The target is a carrier domain-containing protein from Bacillota.

Target sequence: MTDVKDFVYETVAKAFGIPVAKVNDQLNLLADLDAKSTNYFPIINDIDDEYDLDLQYQEFRTRCTTVGDIIKLVEEEI

Starting antibody Fv, with heavy (HC) and light (LC) chains each numbered sequentially: VH: EVKLQESGPSLVKPSQTLSLTCSVTGDTRKVRRVSWIRQFPGNRLEYMGFVSYRGTTYYNPSLKSRISITRDTSKNQYYLDLNSVTTEDTAVYYCANRRVHYWGQGTTVTVSS VL: DIELTQSPATLSVTPGNSVSISCRASQSNTDGDIYLKFFWYQQKSHESPRLLIKYGRELFSGIPSRFSGSGSGTDFTLSINSVETEDLAVYFCQQSFEKLRTFGGGTKLEIK

Computed backbone of the complex, before any changes:
């Protein structure tokens, strides 16, 4: 029942330790949040578990520059 | 809670097509991809492939010319067709969600003349 | 194809003792990360497999804490502390480093 946008926002907020209110579609994972593999994998695993997916790390990195890109990827896969 | 259940014939003759159904009940929204896995005599497990809710498929290259995995989302059913079977296809066939958190009980298929 | 080599093929253990089961992958995950798509399953006689450990080391919900997973790269271990009689089963490792999942050959745990 969880909306994809809402879930992705919460997962990103949790992975980076920031309030969900500071998350938006344009937020850049590397440039704005200084994402490391230790941030990416919790996001990937939470999404995989919630939506029954099997996202590969390298593909995720290539396709997902912003939070909006994550939402788009998940919506295409479900 | 999600439940998966395999059904289909238990005996298939060589050269025929093996056709199985996986029925999904319970919290069906938690199943977005269904995988088929088989277990040969002697316990060896082989991943056969999956189909997603949207109809995207992936097939084990060793089976690619013989396998088709499809679904009917209105019935929450997923299907395996394996063409041109031989005795080497004798196995227990399982369906599972793509993450293989939930497995069906399995159905034994014997290929024999 | 990524081959998984499990060892040993058979273990025999007295209840209360601990065991370890090894699984070696023919190729490493190219990501090189501890959050690997590597899984352990238990299969009891006449049952389907059930998930024990996900992502190499994360205990699946409802699984007793005497089970644990470790490893990285190509070498992975399932440990069972203080084995109980209910642990009689065959154990399989499984990798999802690529779309083609593969399984180890299994380790039969026997209880003395």
């Amino acid at each position: 029942m969880t909306d994809v946008k809402d879930f992705v926002y919460e997962t990103v907020a949790k992975a980076f330790g920031i309030p969900v209110a500071k998350v938006n579609d344009q937020l850049n994972l590397l440039a704005d949040l200084d994402a490391k593999s230790t941030n990416y994998f919790p996001i990937i695993n939470d999404i995989d578990d919630e939506y029954d997916l099997d996202l590969q790390y390298q593909e995720f990195r290539t396709r997902c520059t912003t939070v909006g890109d994550i939402i788009k990827l998940v919506e295409e896969e479900i | 809670e999600v439940k998966l259940q395999e059904s289909g014939p238990s005996l298939v003759k060589p050269s025929q097509t093996l056709s199985l159904t996986c029925s999904v009940t319970g919290d069906t929204r938690k199943v977005r991809r269904v995988s088929w896995i088989r277990q040969f005599p002697g316990n060896r497990l082989e991943y056969m492939g999956f189909v997603s809710y949207r109809g995207t498929t992936y097939y084990n290259p060793s089976l690619k010319s013989r396998i088709s995995i499809t679904r009917d989302t209105s019935k929450n059913q997923y299907y395996l067709d394996l063409n041109s079977v031989t005795t080497e296809d004798t196995a227990v066939y399982y369906c599972a969600n793509r993450r293989v958190h939930y497995w069906g009980q399995g159905t034994t298929v014997t290929v024999s003349s | 194809d990524i081959e998984l080599t499990q060892s040993p093929a058979t273990l025999s253990v007295t209840p209360g003792n601990s065991v370890s089961i090894s699984c070696r992958a023919s190729q490493s995950n190219t990501d090189g990360d501890i959050y690997l798509k590597f899984f352990w399953y238990q299969q009891k006689s006449h049952e389907s497999p059930r998930l024990l450990i996900k992502y190499g080391r994360e205990l699946f919900s409802g699984i007793p804490s005497r089970f644990s997973g470790s490893g990285s790269g190509t070498d992975f271990t399932l440990s069972i502390n203080s084995v109980e009689t209910e642990d009689l089963a065959v154990y399989f490792c499984q990798q999802s480093f690529e779309k083609l999942r593969t399984f180890g050959g299994g380790t039969k745990l026997e209880i003395k």

All structures and binding effects here come from prediction, with nothing measured in a laboratory.

## Step 1

Following the edit of LC lysine 37 to arginine, in CDR-L1, the complex is predicted to be more stable. Arginine keeps lysine's salt bridges to target Asp48 and Asp54 and its hydrogen bond to the Leu55 backbone. It also lies against target Phe41 and hydrogen-bonds to Asn45, probably because its broad guanidinium group can reach more partners. The edit is kept.

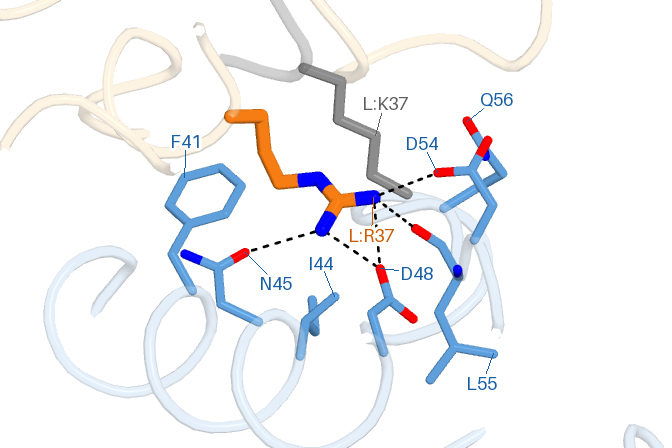
LC lysine 37 to arginine near target Phe41, Asn45, Asp48 and Asp54, with the old side chain gray, the new one orange and the target blue. Here and below, any dashes link polar atoms that lie close in one sampled model; only those that persist from model to model count as bonds in the text.

## Step 2

With LC glycine 32 to asparagine and LC serine 96 to lysine, predicted binding deteriorates sharply relative to the best design so far. LC Asn32 meets target Phe41, and LC Lys96 pairs with target Asp54, but LC Arg101 loses its own bridge to that aspartate. The new charge may simply displace an existing partner. Both edits are dropped.

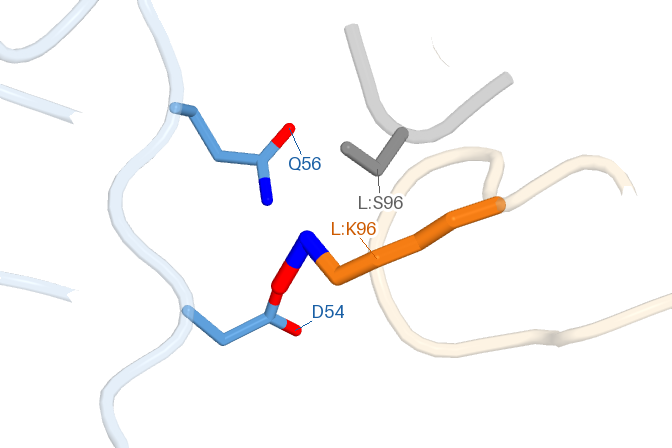
LC serine 96 to lysine beside target Asp54 and Gln56.

## Step 3

When HC arginine 32 to isoleucine, LC glycine 32 to arginine and LC arginine 37 to lysine are applied, contact with the target should weaken. HC Ile32 trades a backbone hydrogen bond to target Asp52 for contact with Tyr51 and Ile78, while LC Arg32 finds no lasting partner. LC Lys37 gives up target Phe41 and Asn45, a likely cost given step 1. None is kept.

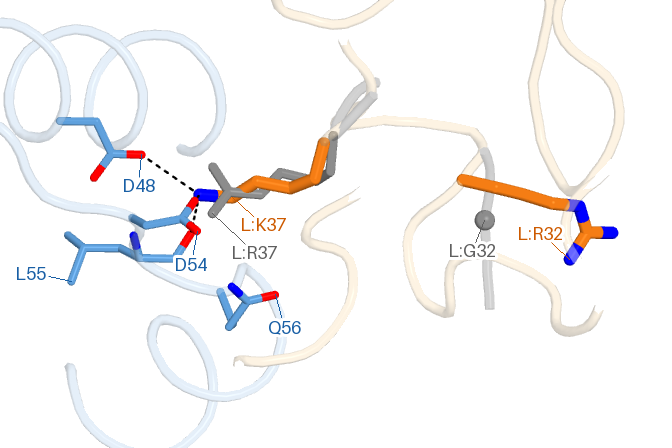
LC arginine 37 to lysine and glycine 32 to arginine, with target Asp48, Asp54 and Leu55, the old binder overlaid on the new pose.

## Step 4

For HC arginine 54 to lysine, in CDR-H2, modelled binding holds roughly steady. The hydrogen bond moves from the backbone of target Ile78 to that of Glu76, so either basic side chain seems to suit the target's C-terminus. Arginine stays.

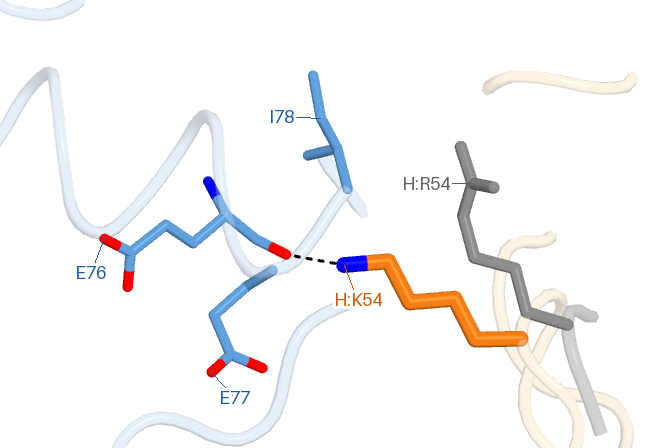
HC arginine 54 to lysine near target Glu76, Glu77 and Ile78.

## Step 5

Per the model, combining LC isoleucine 34 to threonine, tyrosine 55 to phenylalanine and serine 96 to glycine probably impairs recognition. Without the hydroxyl, LC Phe55 loses the hydrogen bond to target Asp49 and only grazes Asn45. The other two positions make little contact before or after. The pose also shifts, so the cause is uncertain. The set is discarded.

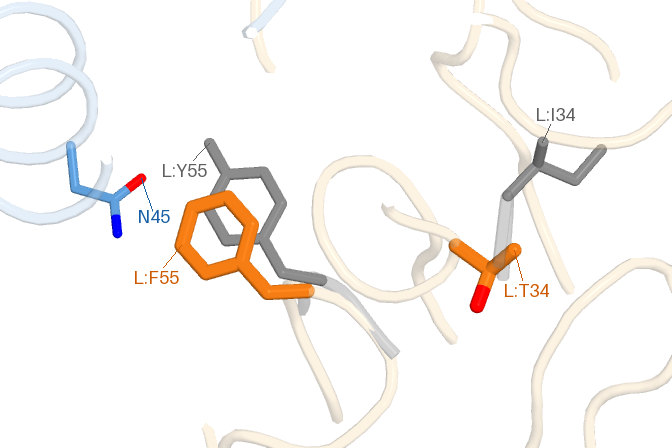
LC tyrosine 55 to phenylalanine and isoleucine 34 to threonine, with target Asn45, the old binder overlaid on the new pose.

## Step 6

Following HC arginine 98 to histidine, LC aspartate 33 to threonine and LC leucine 36 to glutamine, the modelled complex is less stable. HC His98 adds a backbone hydrogen bond to target Asp52, and LC Thr33 settles against target Ser37 and Phe41. However, LC Gln36 loses leucine's contact with target Phe41 and its backbone bond to Asn45, which may outweigh those gains. All are dropped.

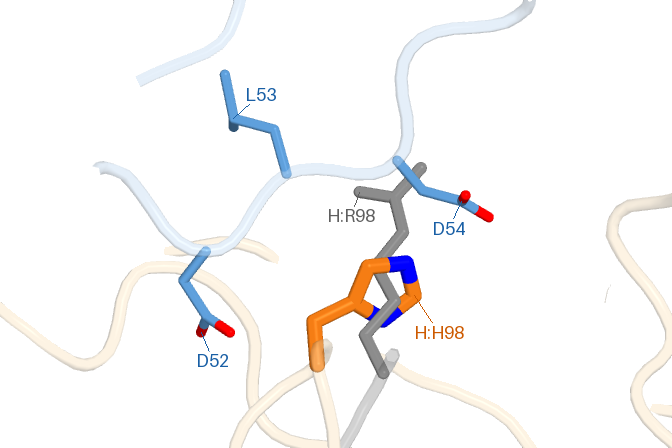
HC arginine 98 to histidine near target Asp52, Leu53 and Asp54.

## Step 7

Compared with the best design so far, LC aspartate 33 to glycine plus LC glutamate 98 to serine lowers predicted binding. Both positions only brush the target before and after, near Phe41 and Gln56 respectively, so the contacts do not explain the decline. Neither is kept.

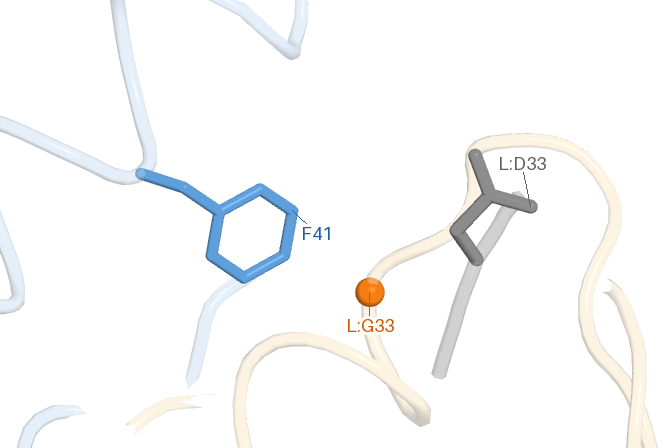
LC aspartate 33 to glycine near target Phe41, the old binder overlaid on the new pose.

## Step 8

When LC arginine 37 to leucine is applied, the hold on the target is expected to weaken. Arginine's links to target Phe41, Asn45, Asp48, Asp54 and Leu55 all disappear. A shorter, nonpolar side chain is apparently a poor match for this acidic site. Arginine stays.

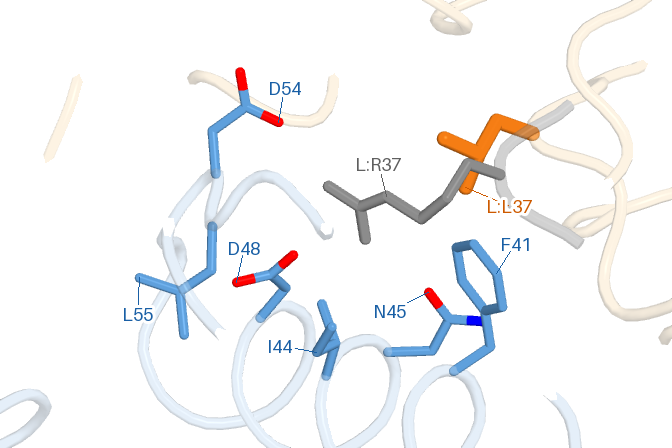
LC arginine 37 to leucine among target Phe41, Asn45, Asp48, Asp54 and Leu55.

## Step 9

For LC phenylalanine 97 to valine, glutamate 98 to aspartate and arginine 101 to lysine, all in CDR-L3, computed binding improves. LC Lys101 preserves the salt bridge to target Asp54, and LC Asp98 remains peripheral. LC Val97 gives up the ring's contacts with target Phe41 and Tyr57, while LC Thr30 now meets Tyr57. These changes offer no clear reason for the gain. All three edits carry forward.

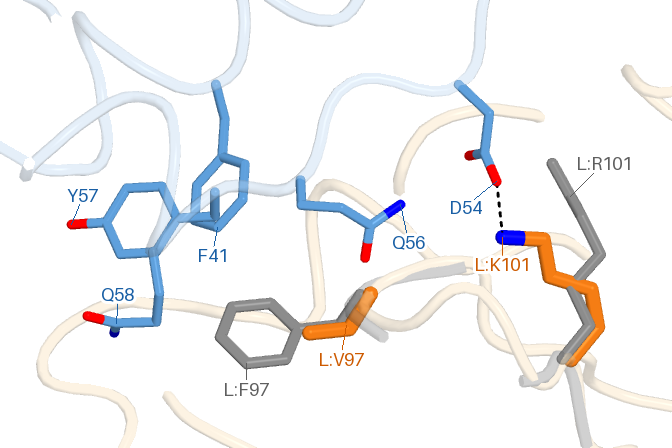
LC phenylalanine 97 to valine and arginine 101 to lysine, with target Phe41, Asp54, Gln56 and Tyr57.

## Step 10

Per the model, HC arginine 98 to lysine with LC tyrosine 55 to isoleucine probably impairs recognition severely. HC Lys98 loses arginine's salt bridge to target Asp54 and hydrogen bond to the Leu53 backbone. LC Ile55 still touches target Asn45 but cannot hydrogen-bond to Asp49. Backbone bonds from CDR-L1 to target Ser37 and Asn45 also vanish, suggesting a wider loosening. Both edits are dropped.

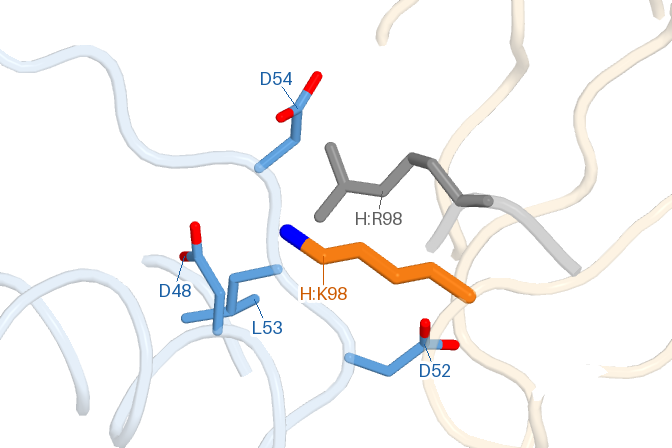
HC arginine 98 to lysine near target Asp52, Leu53 and Asp54.

## Step 11

Following LC glycine 32 to serine and aspartate 33 to methionine, the complex is predicted to be more stable. LC Ser32 makes no persistent contact. LC Met33 replaces a backbone bond to target Ser37 with packing across Ser37, Thr38 and Phe41, and LC Ile34 joins it at Phe41. LC Asp31 leaves target Tyr57 and Arg61 to bond with Ser37. Better nonpolar cover of the target's exposed ring may explain the gain. Both edits are kept.

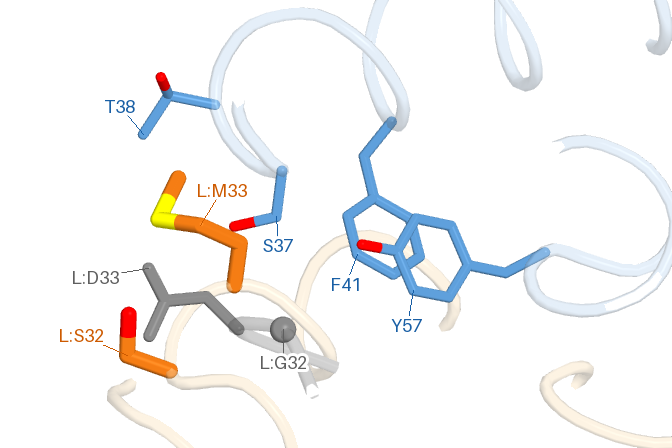
LC aspartate 33 to methionine and glycine 32 to serine, with target Ser37, Thr38 and Phe41.

## Step 12

With HC arginine 29 to histidine, HC arginine 98 to glycine and LC tyrosine 55 to asparagine, predicted binding improves on the best design so far. HC position 29 loses only a faint contact with target Met1. HC Gly98 exchanges salt bridges to target Asp48 and Asp54 for a backbone bond to Asp52, and its neighbours HC Asn97 and Arg99 close in on the target.

LC Asn55 stays against target Asn45 and hydrogen-bonds to Asp49, as tyrosine did earlier and phenylalanine and isoleucine could not. No edit can be credited alone, and all carry forward.

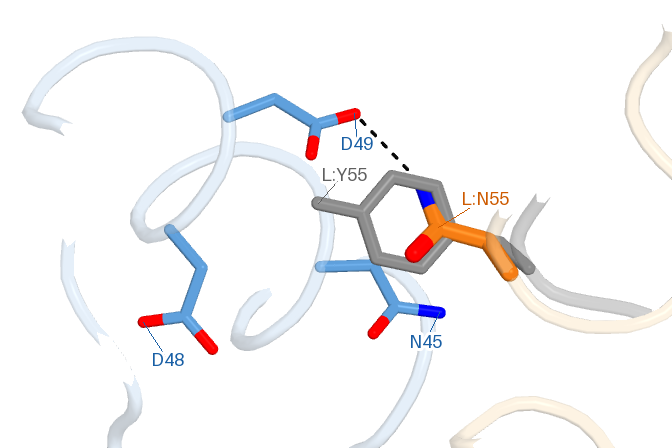
LC tyrosine 55 to asparagine near target Asn45, Asp48 and Asp49.

## Step 13

When HC valine 31 to isoleucine, HC glycine 98 to tyrosine and LC leucine 36 to isoleucine are applied, contact with the target should weaken greatly. HC Tyr98 spreads over target Asp52, Leu53 and Asp54, but HC Ile31 makes no stable contact, and HC Arg32 and Arg33 lose their backbone bonds to Asp52. The added bulk may push CDR-H1 away. LC Ile36, like glutamine before it, loses target Phe41 and Asn45. None is kept.

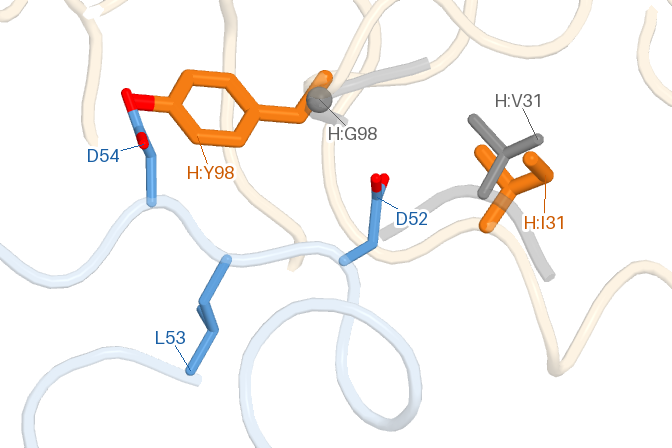
HC glycine 98 to tyrosine and valine 31 to isoleucine, with target Asp52, Leu53 and Asp54.

## Step 14

For HC lysine 30 to asparagine, arginine 33 to glycine and arginine 99 to tyrosine, modelled binding deteriorates steeply. HC position 30 stays marginal. HC Gly33 loses target Leu53 and the salt bridge to Glu77, while HC Tyr99 loses the bridges to target Asp48 and Asp49. Both retain their backbone bonds to target Asp52, so the missing charge pairs are the likely cause. The set is discarded.

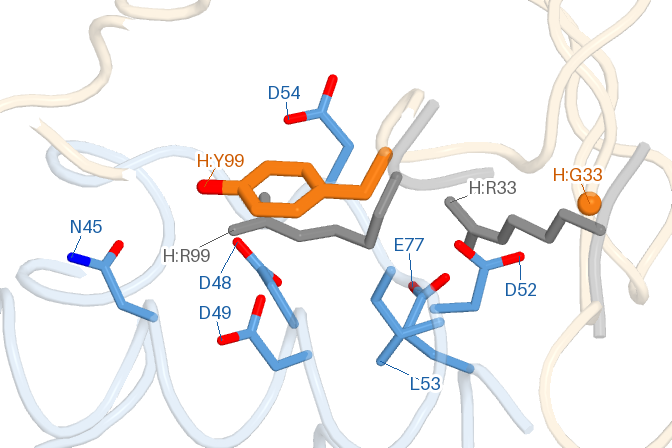
HC arginine 99 to tyrosine and arginine 33 to glycine, with target Asp48, Asp49, Asp52 and Glu77.

## Step 15

Per the model, LC arginine 37 to histidine with LC aspartate 98 to glutamine probably impairs recognition. LC His37 contacts target Gln56 and the Tyr57 backbone instead of arginine's partners, including Asp48 and Asp54. Histidine is shorter and mostly neutral, which plausibly accounts for this. LC position 98 remains at the fringe. Both edits are dropped.

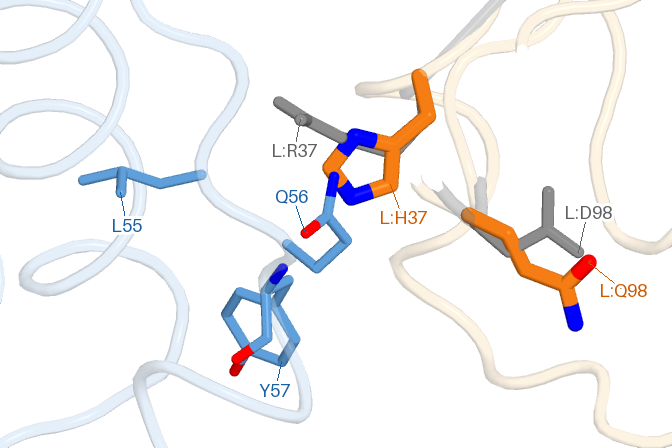
LC arginine 37 to histidine and aspartate 98 to glutamine, with target Leu55, Gln56 and Tyr57, the old binder overlaid on the new pose.

## What the predictions favor

The best design overall comes from step 12 and includes the edits of steps 1, 9 and 11. It is predicted to bind far better than the start, with a confidently modelled interface.

Final sequence: VH: EVKLQESGPSLVKPSQTLSLTCSVTGDTHKVRRVSWIRQFPGNRLEYMGFVSYRGTTYYNPSLKSRISITRDTSKNQYYLDLNSVTTEDTAVYYCANGRVHYWGQGTTVTVSS VL: DIELTQSPATLSVTPGNSVSISCRASQSNTDSMIYLRFFWYQQKSHESPRLLIKNGRELFSGIPSRFSGSGSGTDFTLSINSVETEDLAVYFCQQSVDKLKTFGGGTKLEIK

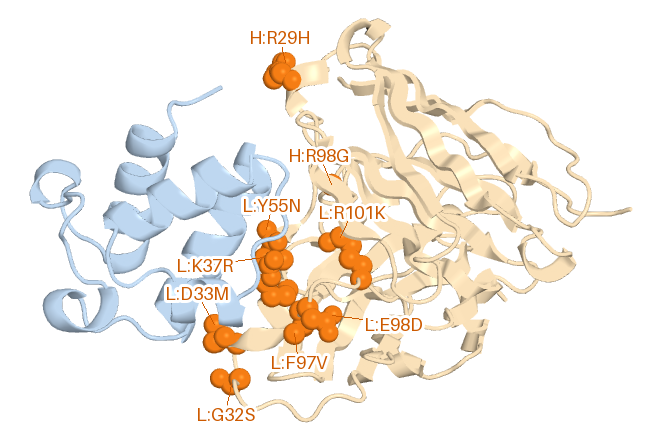
The whole final complex, with the target pale blue, the binder pale orange and side chains that differ from the start as orange spheres.

The predictions favor long, basic side chains facing the target's acidic surface. LC Arg37 is the best supported, bridging target Asp48 and Asp54 while reaching Phe41 and Asn45. HC Arg99 pairs with target Asp48 and Asp49, and HC Arg33 with Glu77. Arginine or lysine serves at LC 101, facing target Asp54, and at HC 54, facing the C-terminus.

Target Asp52 is held largely by HC backbone bonds, with glycine at HC 98 perhaps leaving room for them. Target Phe41 suits nonpolar cover from LC Met33, Ile34 and Leu36, and target Asp49 suits a hydrogen-bond donor at LC 55.

The predictions argue against replacing LC Arg37 and, less directly because those edits came in groups, against removing HC Arg33 and Arg99, altering LC Leu36, putting an aromatic ring at HC 98 or adding a competing lysine at LC 96.